Substitutions in a minibinder against a DUF5678 protein

Our starting design was an 81-residue helical minibinder, modelled against a DUF5678 domain-containing protein from Nitrososphaeria.

Target sequence: MNPQMFMDFELDKLRELKDNYKWLYSNYEVFKRNYKNQFIAIKDEVHLDNDIDLERLLQRLKQNNFNGPIAIEYIYG

Starting design: DEDEEKEETLEEMKEILLEILKRVIRVFFKSKGSPVDVEEVIKDLKEEIEEANLDELFRLFRKVLRKLRDDGFSFVFSYLP

Predicted structure:
């Protein structure tokens, strides 16, 4: 893959991921009250999954074959 | 022309990539309890990204993906971009 193809293809996905993080942070206080001290996964304004263990969370996301960018964040309590 | 559009697109990609990588790095090191100075890693990454041309940014992105894959985050960029 050359750099120009990389830029064209990945930029749209990066924008989508940025939007997923934006929505996550707009709702952070809700997540803080419900999922403190956990890792959370967000895509397209949907809470997909959460876990206190990041590797377990990531493995379940992989098993479910979610497509497209997922915002993963730690919720501080 | 294409050069102006490419420069704008490159700068947008840098901004978004840096924002995302900072979050991924903080999450990763939080999960591992690493003694590594996360803010120093982020500072070094920011400097490298800011000065990169397109080729350098592409190589940096692939290097970060490889490092995350080696540390067990191999799916990260199927979910990130």
């Amino acid at each position: 893959m050359n750099p120009q193809m990389f830029m064209d293809f990945e930029l749209d996905k990066l924008r989508e991921l940025k939007d997923n993080y934006k929505w996550l942070y707009s709702n952070y206080e809700v997540f803080k009250r419900n999922y403190k001290n956990q890792f959370i996964a967000i895509k397209d304004e949907v809470h997909l999954d959460n876990d206190i263990d990041l590797e377990r969370l990531l493995q379940r996301l992989k098993q479910n074959n979610f497509n497209g960018p997922i915002a993963i964040e730690y919720i501080y309590g | 022309d294409e050069d102006e559009e490419k420069e704008e697109t490159l700068e947008e990609m840098k901004e978004i990539l840096l924002e995302i990588l900072k979050r991924v790095i903080r999450v990763f090191f939080k999960s591992k309890g690493s003694p590594v100075d996360v803010e120093e890693v982020i500072k070094d990454l920011k400097e490298e990204i800011e000065e990169a041309n397109l080729d350098e940014l592409f190589r940096l992105f692939r290097k970060v993906l490889r490092k995350l894959r080696d540390d067990g985050f191999s799916f990260v960029f199927s979910y990130l971009p």

The binder's first helix lay along the target's N-terminal helical stretch, from M7 to Y25, and reached the strands carrying target F39 and I72. Its third helix covered target P3 and F6, while its fourth rested against target L54, L58 and I72. All structures and binding effects here were computed, and none has been tested by experiment.

Variant 1. We began with K to S at position 6, L to M at 10 and F to Q at 73. The original residues grazed target Q4, touched M7, and lay against L54 and L58, respectively. Predicted binding was weaker. None of the replacements held a steady contact, and the binder shifted. Taking an aromatic ring away from two leucines was a plausible cause. The starting design remained the running best.

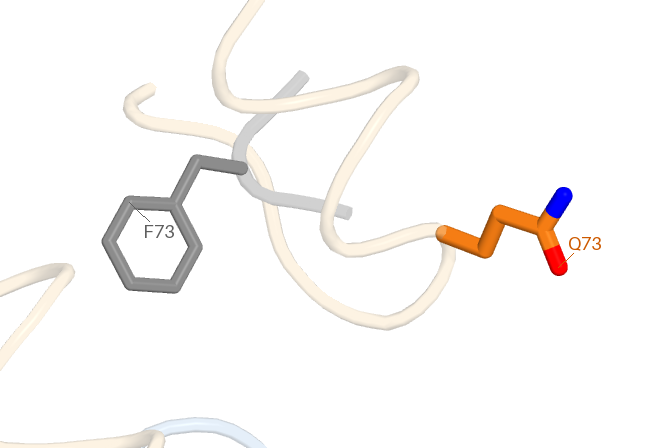
F to Q at position 73, with the old binder laid onto the new pose and no target residue near enough to draw; close-ups show old side chains in gray, new ones in orange and target residues in blue. These views use one predicted model apiece and draw its polar contacts as dashes; only those that persist from model to model count as bonds in the text.

Variant 2. Next came T to W at position 9, L to M at 10 and E to D at 12. Between them, the old residues covered target M7 and L11, and the glutamate formed a salt bridge with target R15. The modelled interaction got much weaker, and the binder could not be placed reliably. Tryptophan may have been too bulky, or aspartate too short to reach the arginine.

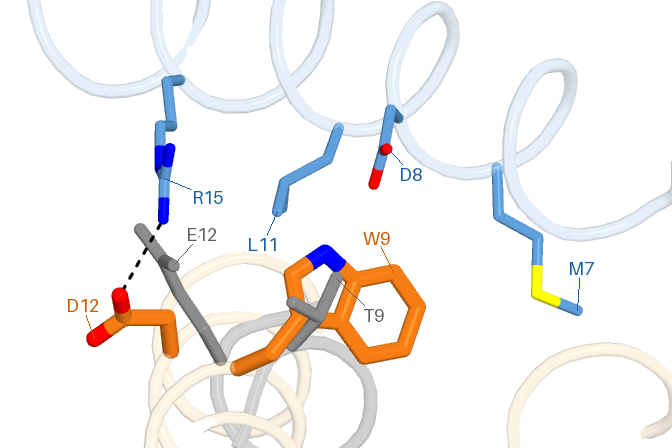
T to W at position 9 and E to D at 12, with target M7, D8, L11 and R15.

Variant 3. This paired I to K at position 16 with F to Y at 58. The isoleucine had sat against target L14, R15 and K18, the phenylalanine against P3 and F6. The pair was predicted to be strongly deleterious, with no trustworthy pose. A lysine beside two positive target residues was the likelier problem.

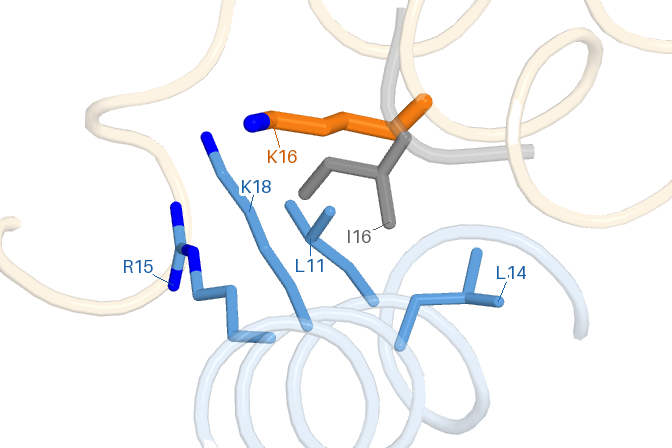
I to K at position 16, laid onto the earlier pose, with target L11, L14, R15 and K18.

Variant 4. F to Y at position 58, over target P3 and F6, now came with L to K at 65, which had no lasting contact. Predicted binding was stronger, and this became the running best. The tyrosine kept both contacts and added a hydrogen bond to the backbone of target M1, while the lysine formed a salt bridge with target E10. Either could have helped, and the result cast further suspicion on lysine at 16 in variant 3.

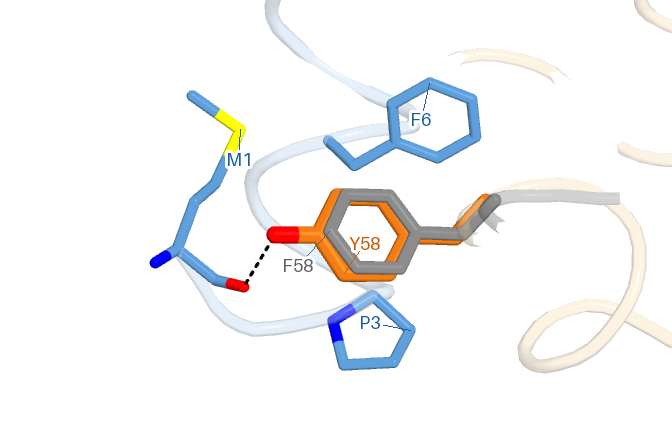
F to Y at position 58, with target M1, P3 and F6.

Variant 5. Here we had Y back to F at position 58, V to I at 76 and L to N at 80. The tyrosine had contacted target M1, P3 and F6; the valine brushed L17, P69 and I70, and the leucine N67. The set was predicted to be neutral and was not kept. The bond to target M1 disappeared, suggesting that the tyrosine's hydroxyl was dispensable.

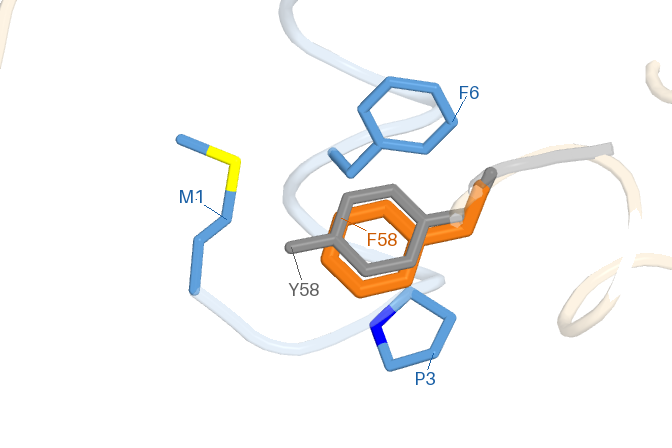
Y to F at position 58, with target M1, P3 and F6.

Variant 6. The substitutions were L to R at position 10, E to Q at 12 and L to I at 80. The old residues touched target M7, met L11 and R15, and skimmed N67, respectively. Predicted binding was far weaker. Arginine lost target M7, and glutamine offered R15 a hydrogen bond in place of the salt bridge. Both the lost packing and the lost charge pair may have counted.

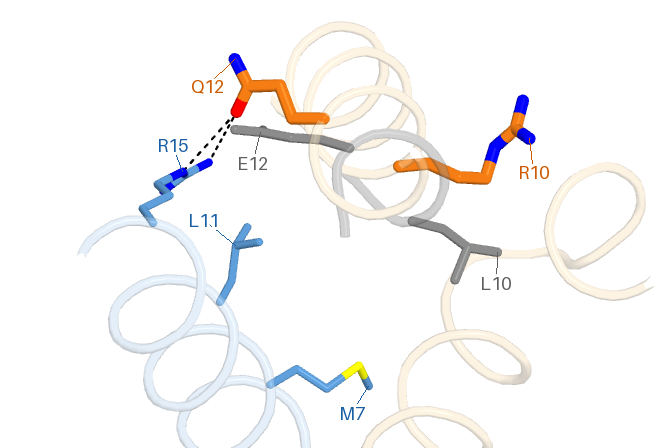
E to Q at position 12 and L to R at 10, with target M7, L11 and R15.

Variant 7. We turned to L to I at position 54, which lay on target P3 and M7, and V to K at the lightly engaged position 76. The modelled interaction stayed about the same, so the running best stood. Isoleucine preserved both contacts, and lysine leaned on target I72, presumably through its nonpolar stem.

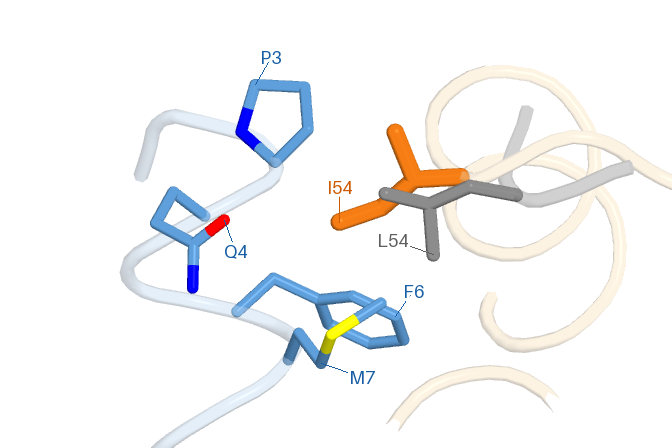
L to I at position 54, with target P3, Q4, F6 and M7.

Variant 8. This combined K to L at position 6, I to M at 20 and L to D at 54. The lysine had no steady partner, the isoleucine touched target L14 and L17, and the leucine P3 and M7. Predicted binding was essentially unchanged, and nothing was carried forward. Methionine kept target L17, while both the new leucine and the aspartate met M7. Position 54 seemed tolerant even of a charge, unless the new leucine compensated.

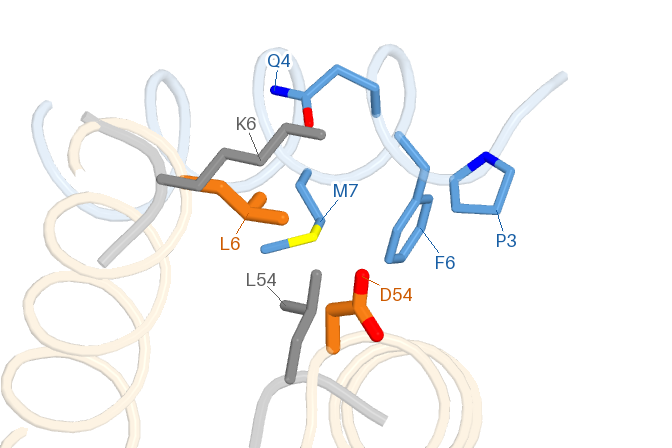
L to D at position 54 and K to L at 6, with target P3, Q4, F6 and M7.

Variant 9. M to H at position 13 was joined by F to Q at 73. The methionine had nestled among target F6, M7, E10, L11 and L14, and the phenylalanine touched target L54. The modelled interaction got much weaker. Histidine retained only target L11, glutamine held nothing, and the binder moved, as it had with the same glutamine in variant 1. Both sites probably suited less polar side chains.

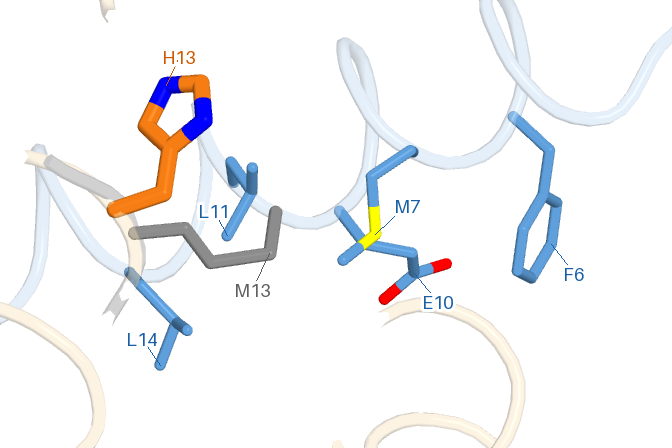
M to H at position 13, with target F6, M7, E10, L11 and L14.

Variant 10. Next were K to W at position 6, K to Y at 65 and Y to W at 79. Position 6 was unengaged, 65 paired with target E10, and 79 hydrogen-bonded to E10 while touching F9, K13, G68 and P69. The combination was predicted to be neutral and was set aside. Tryptophan at 79 kept those contacts, and tryptophan at 6 reached target Q4 and M7, perhaps offsetting the salt bridge lost at 65.

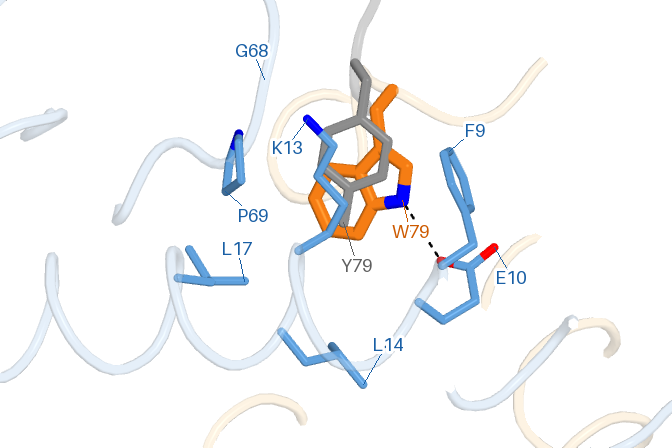
Y to W at position 79, with target F9, E10, K13, G68 and P69 among the residues drawn.

Variant 11. This brought K to I at position 30, F to Y at 73 and L to N at 80. The lysine had rested on target F39 and Y74, the phenylalanine on target L54, and the leucine just reached N67. The modelled interaction got stronger, and all three entered the running best. Isoleucine added target Y76 to its aromatic neighbours, tyrosine covered target L54 and L58, and asparagine had no steady contact. Better nonpolar packing at 30 or 73 was the likely reason.

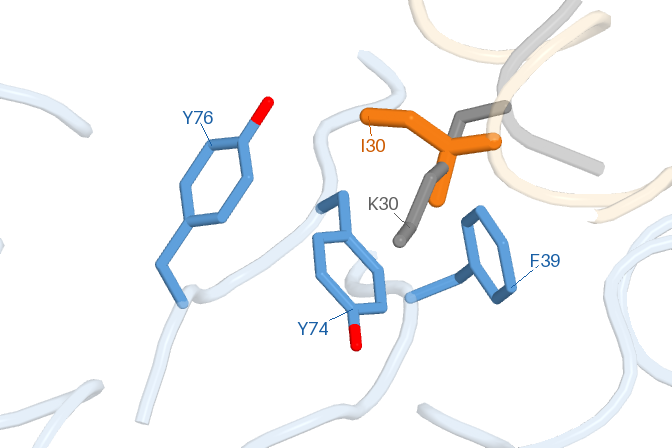
K to I at position 30, with target F39, Y74 and Y76.

Variant 12. Then came T to K at position 9, R to K at 62 and D to S at 71. Only the threonine had a regular target partner, L11. These substitutions were predicted to be beneficial, giving a new running best. Lysine at 9 lay across target M7 and L11 and formed a salt bridge with D8, a good match for a greasy stem with a charged tip. It was the probable contributor, since the other two still made no steady contact, though it was never tested alone.

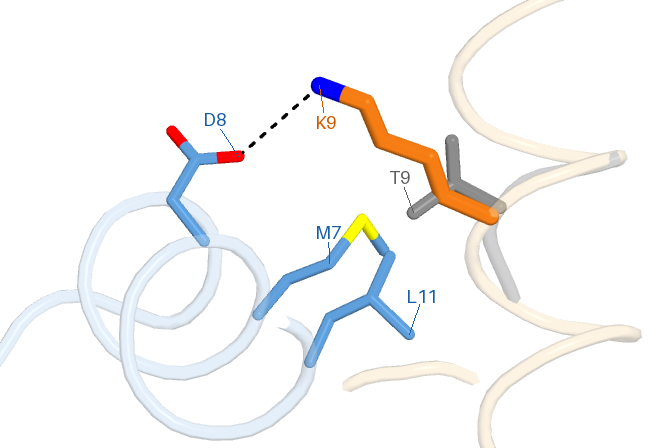
T to K at position 9, with target M7, D8 and L11.

Variant 13. We moved to L to F at position 10, R to L at 23 and V to Y at 27. The leucine grazed target M7. The arginine lay on target Y21 and Y25, hydrogen-bonded to Y25 and paired with E73; the valine sat among target F39, L54, I72 and E73. Predicted binding was far weaker, and no dependable pose emerged. Leucine could not supply the arginine's polar bonds, and tyrosine may have crowded the valine's site.

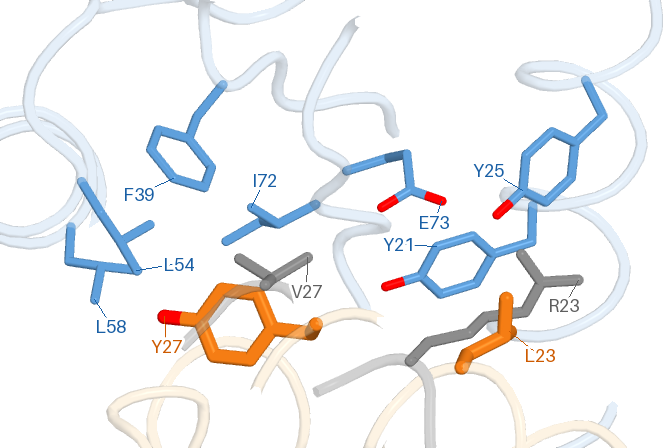
V to Y at position 27 and R to L at 23, with target Y21, Y25, F39, L54, L58, I72 and E73.

Variant 14. V to Y at position 27, in that same cluster, was paired with I to R at 20, which had touched target L17 and Y21. The pair was predicted to be strongly deleterious. Tyrosine gained a hydrogen bond to target E73 but lost target L54, and arginine kept only L17. Binder F75 also lost its backbone hydrogen bond to target I70, as though the larger residues had pushed the surfaces apart.

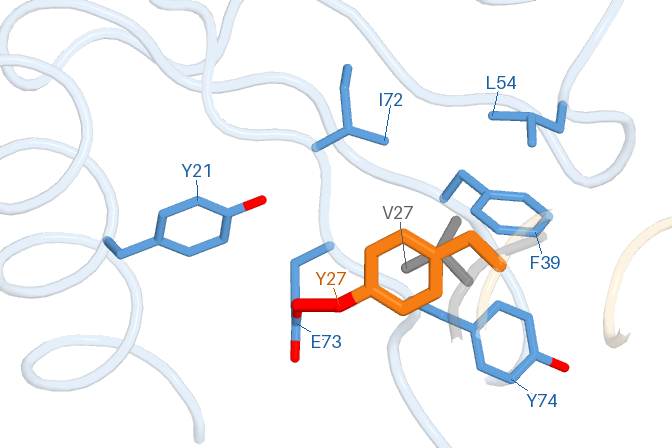
V to Y at position 27, with target Y21, F39, L54, I72, E73 and Y74.

Variant 15. This one made S to G at position 74, which had no stable contact, and V to I at 76, which brushed target L17, P69, I70 and I72. The modelled interaction hardly changed, and the running best was retained. Isoleucine settled against target I72 and glycine stayed unengaged, consistent with a minor role for both side chains.

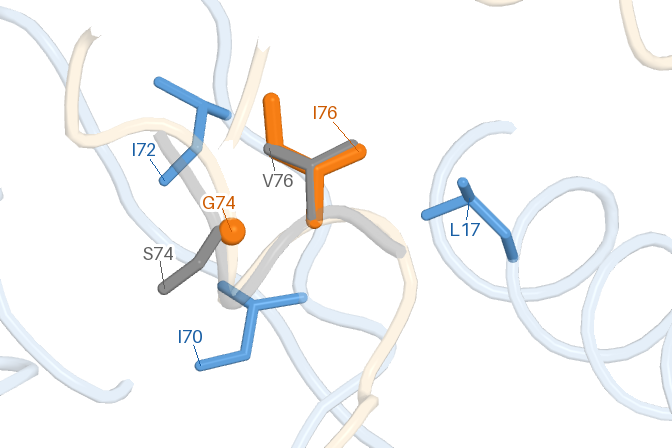
V to I at position 76 and S to G at 74, with target L17, I70 and I72.

Variant 16. Here the substitutions were S to L at position 31, F to Y at 75 and V to L at 76. The serine had touched target F39 and L54, the phenylalanine target L58, L61, K62 and I70, and the valine made only glancing contacts. Predicted binding was weaker. Leucine at 31 lost target F39, while leucine at 76 met I72. Tyrosine bonded to the backbone of target K62 but gave up L58, so lost packing may have outweighed the new bond.

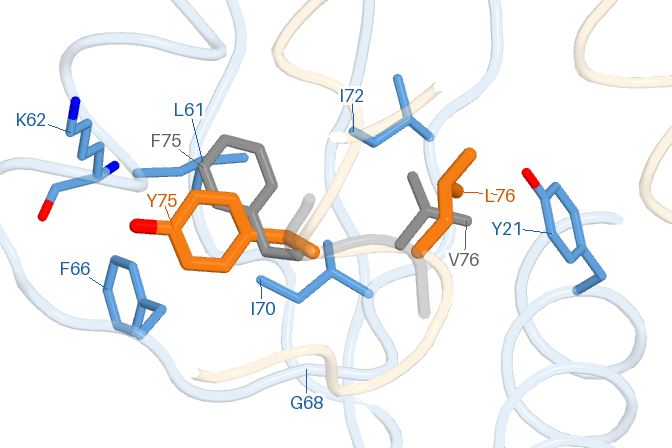
F to Y at position 75 and V to L at 76, with target L61, K62, I70 and I72 among the residues drawn.

Variant 17. We next had L to Y at position 17, V to E at 27 and I to V at 30. The leucine skimmed target L14, the valine filled the cluster around F39 and I72, and the isoleucine touched F39, Y74 and Y76. The modelled interaction got weaker. Tyrosine remained marginal, and valine at 30 kept only target Y74. Glutamate bonded to the backbone of target E73 but came close to its negative side chain, so repulsion and reduced packing both seemed plausible.

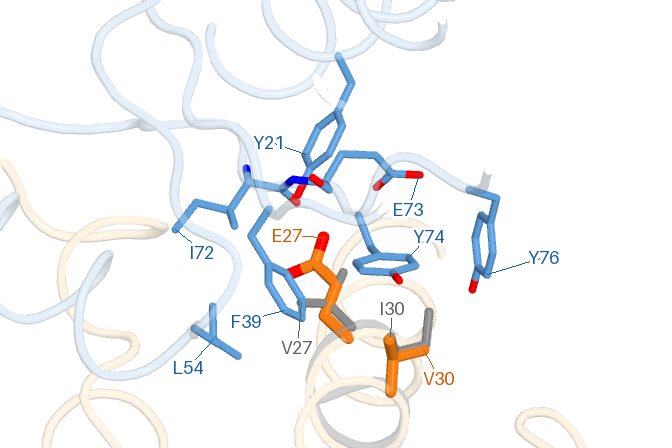
V to E at position 27 and I to V at 30, with target F39, L54, I72, E73, Y74 and Y76 among the residues drawn.

Variant 18. K to H at position 6 and M to N at 13 accompanied V to E at 27. The lysine had touched target Q4, the methionine F6, M7, L11 and L14, and the valine its usual cluster. Predicted binding was far weaker, with the binder's placement uncertain. The drop exceeded that of variant 17, which shared the glutamate, hinting at an added cost for a short polar residue at 13.

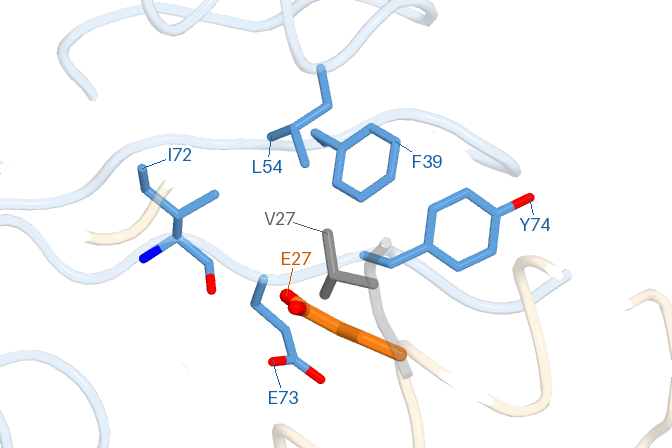
V to E at position 27, with target F39, L54, I72, E73 and Y74.

Variant 19. This combined E to L at position 12, V to Q at 27 and F to P at 77. The glutamate had met target L11 and R15, the valine F39, L54, I72 and E73, and the phenylalanine L14 and L17. The set was predicted to be strongly deleterious. Leucine lost the salt bridge, and glutamine gained two hydrogen bonds but lost target L54. Proline made no steady contact and may have distorted its helix. Any of the three could have contributed.

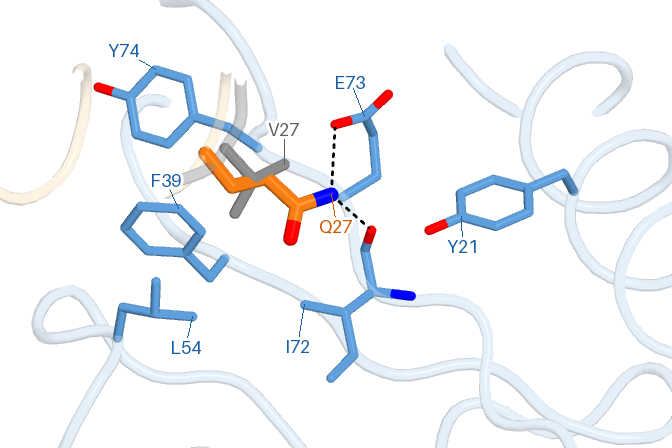
V to Q at position 27, with target Y21, F39, L54, I72, E73 and Y74.

The overall best was variant 12, which carried the substitutions from variants 4, 11 and 12. Its predicted binding was far stronger than the starting design's, and its interface was modelled with confidence.

Final design: DEDEEKEEKLEEMKEILLEILKRVIRVFFISKGSPVDVEEVIKDLKEEIEEANLDELYRLFKKVKRKLRDSGYSFVFSYNP

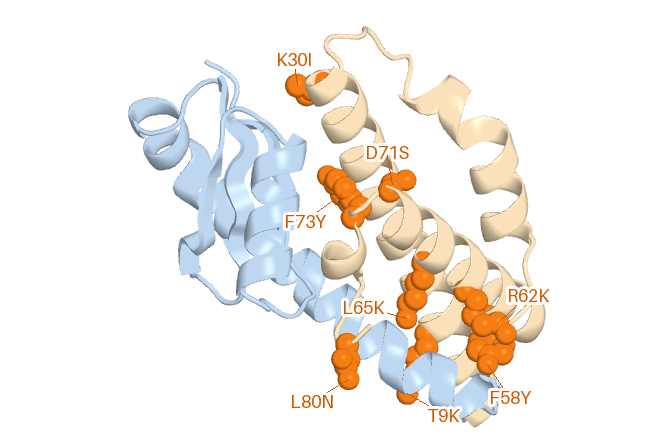
The whole final complex, with the target in pale blue, the binder in pale orange and side chains that differ from the start as orange spheres.

So what did this target want? Because substitutions always came in groups, each preference is an inference. The predictions favored a nonpolar core: binder M13 among target F6, M7, L11 and L14, binder I16 and I20 further along that face, and binder V27 and I30 against target F39. They also favored aromatic rings at binder positions 58, 73, 75 and 77, covering the target's hydrophobic side chains, and retaining leucine at 10.

Around that core, the favored design matched charges. Binder K9, E12, R23, K32 and K65 paired with target D8, R15, E73, E55 and E10, respectively, although the pair at 65 appeared replaceable. Binder positions 6, 54 and 76 allowed varied chemistry.

The predictions argued against bulky or polar residues at binder position 27, polar ones at 13, a positive charge at 16, glutamine at 73 and giving up the glutamate at 12. Overall, they favored keeping the packing intact and adding polar partners around it over trading that packing for a new hydrogen bond.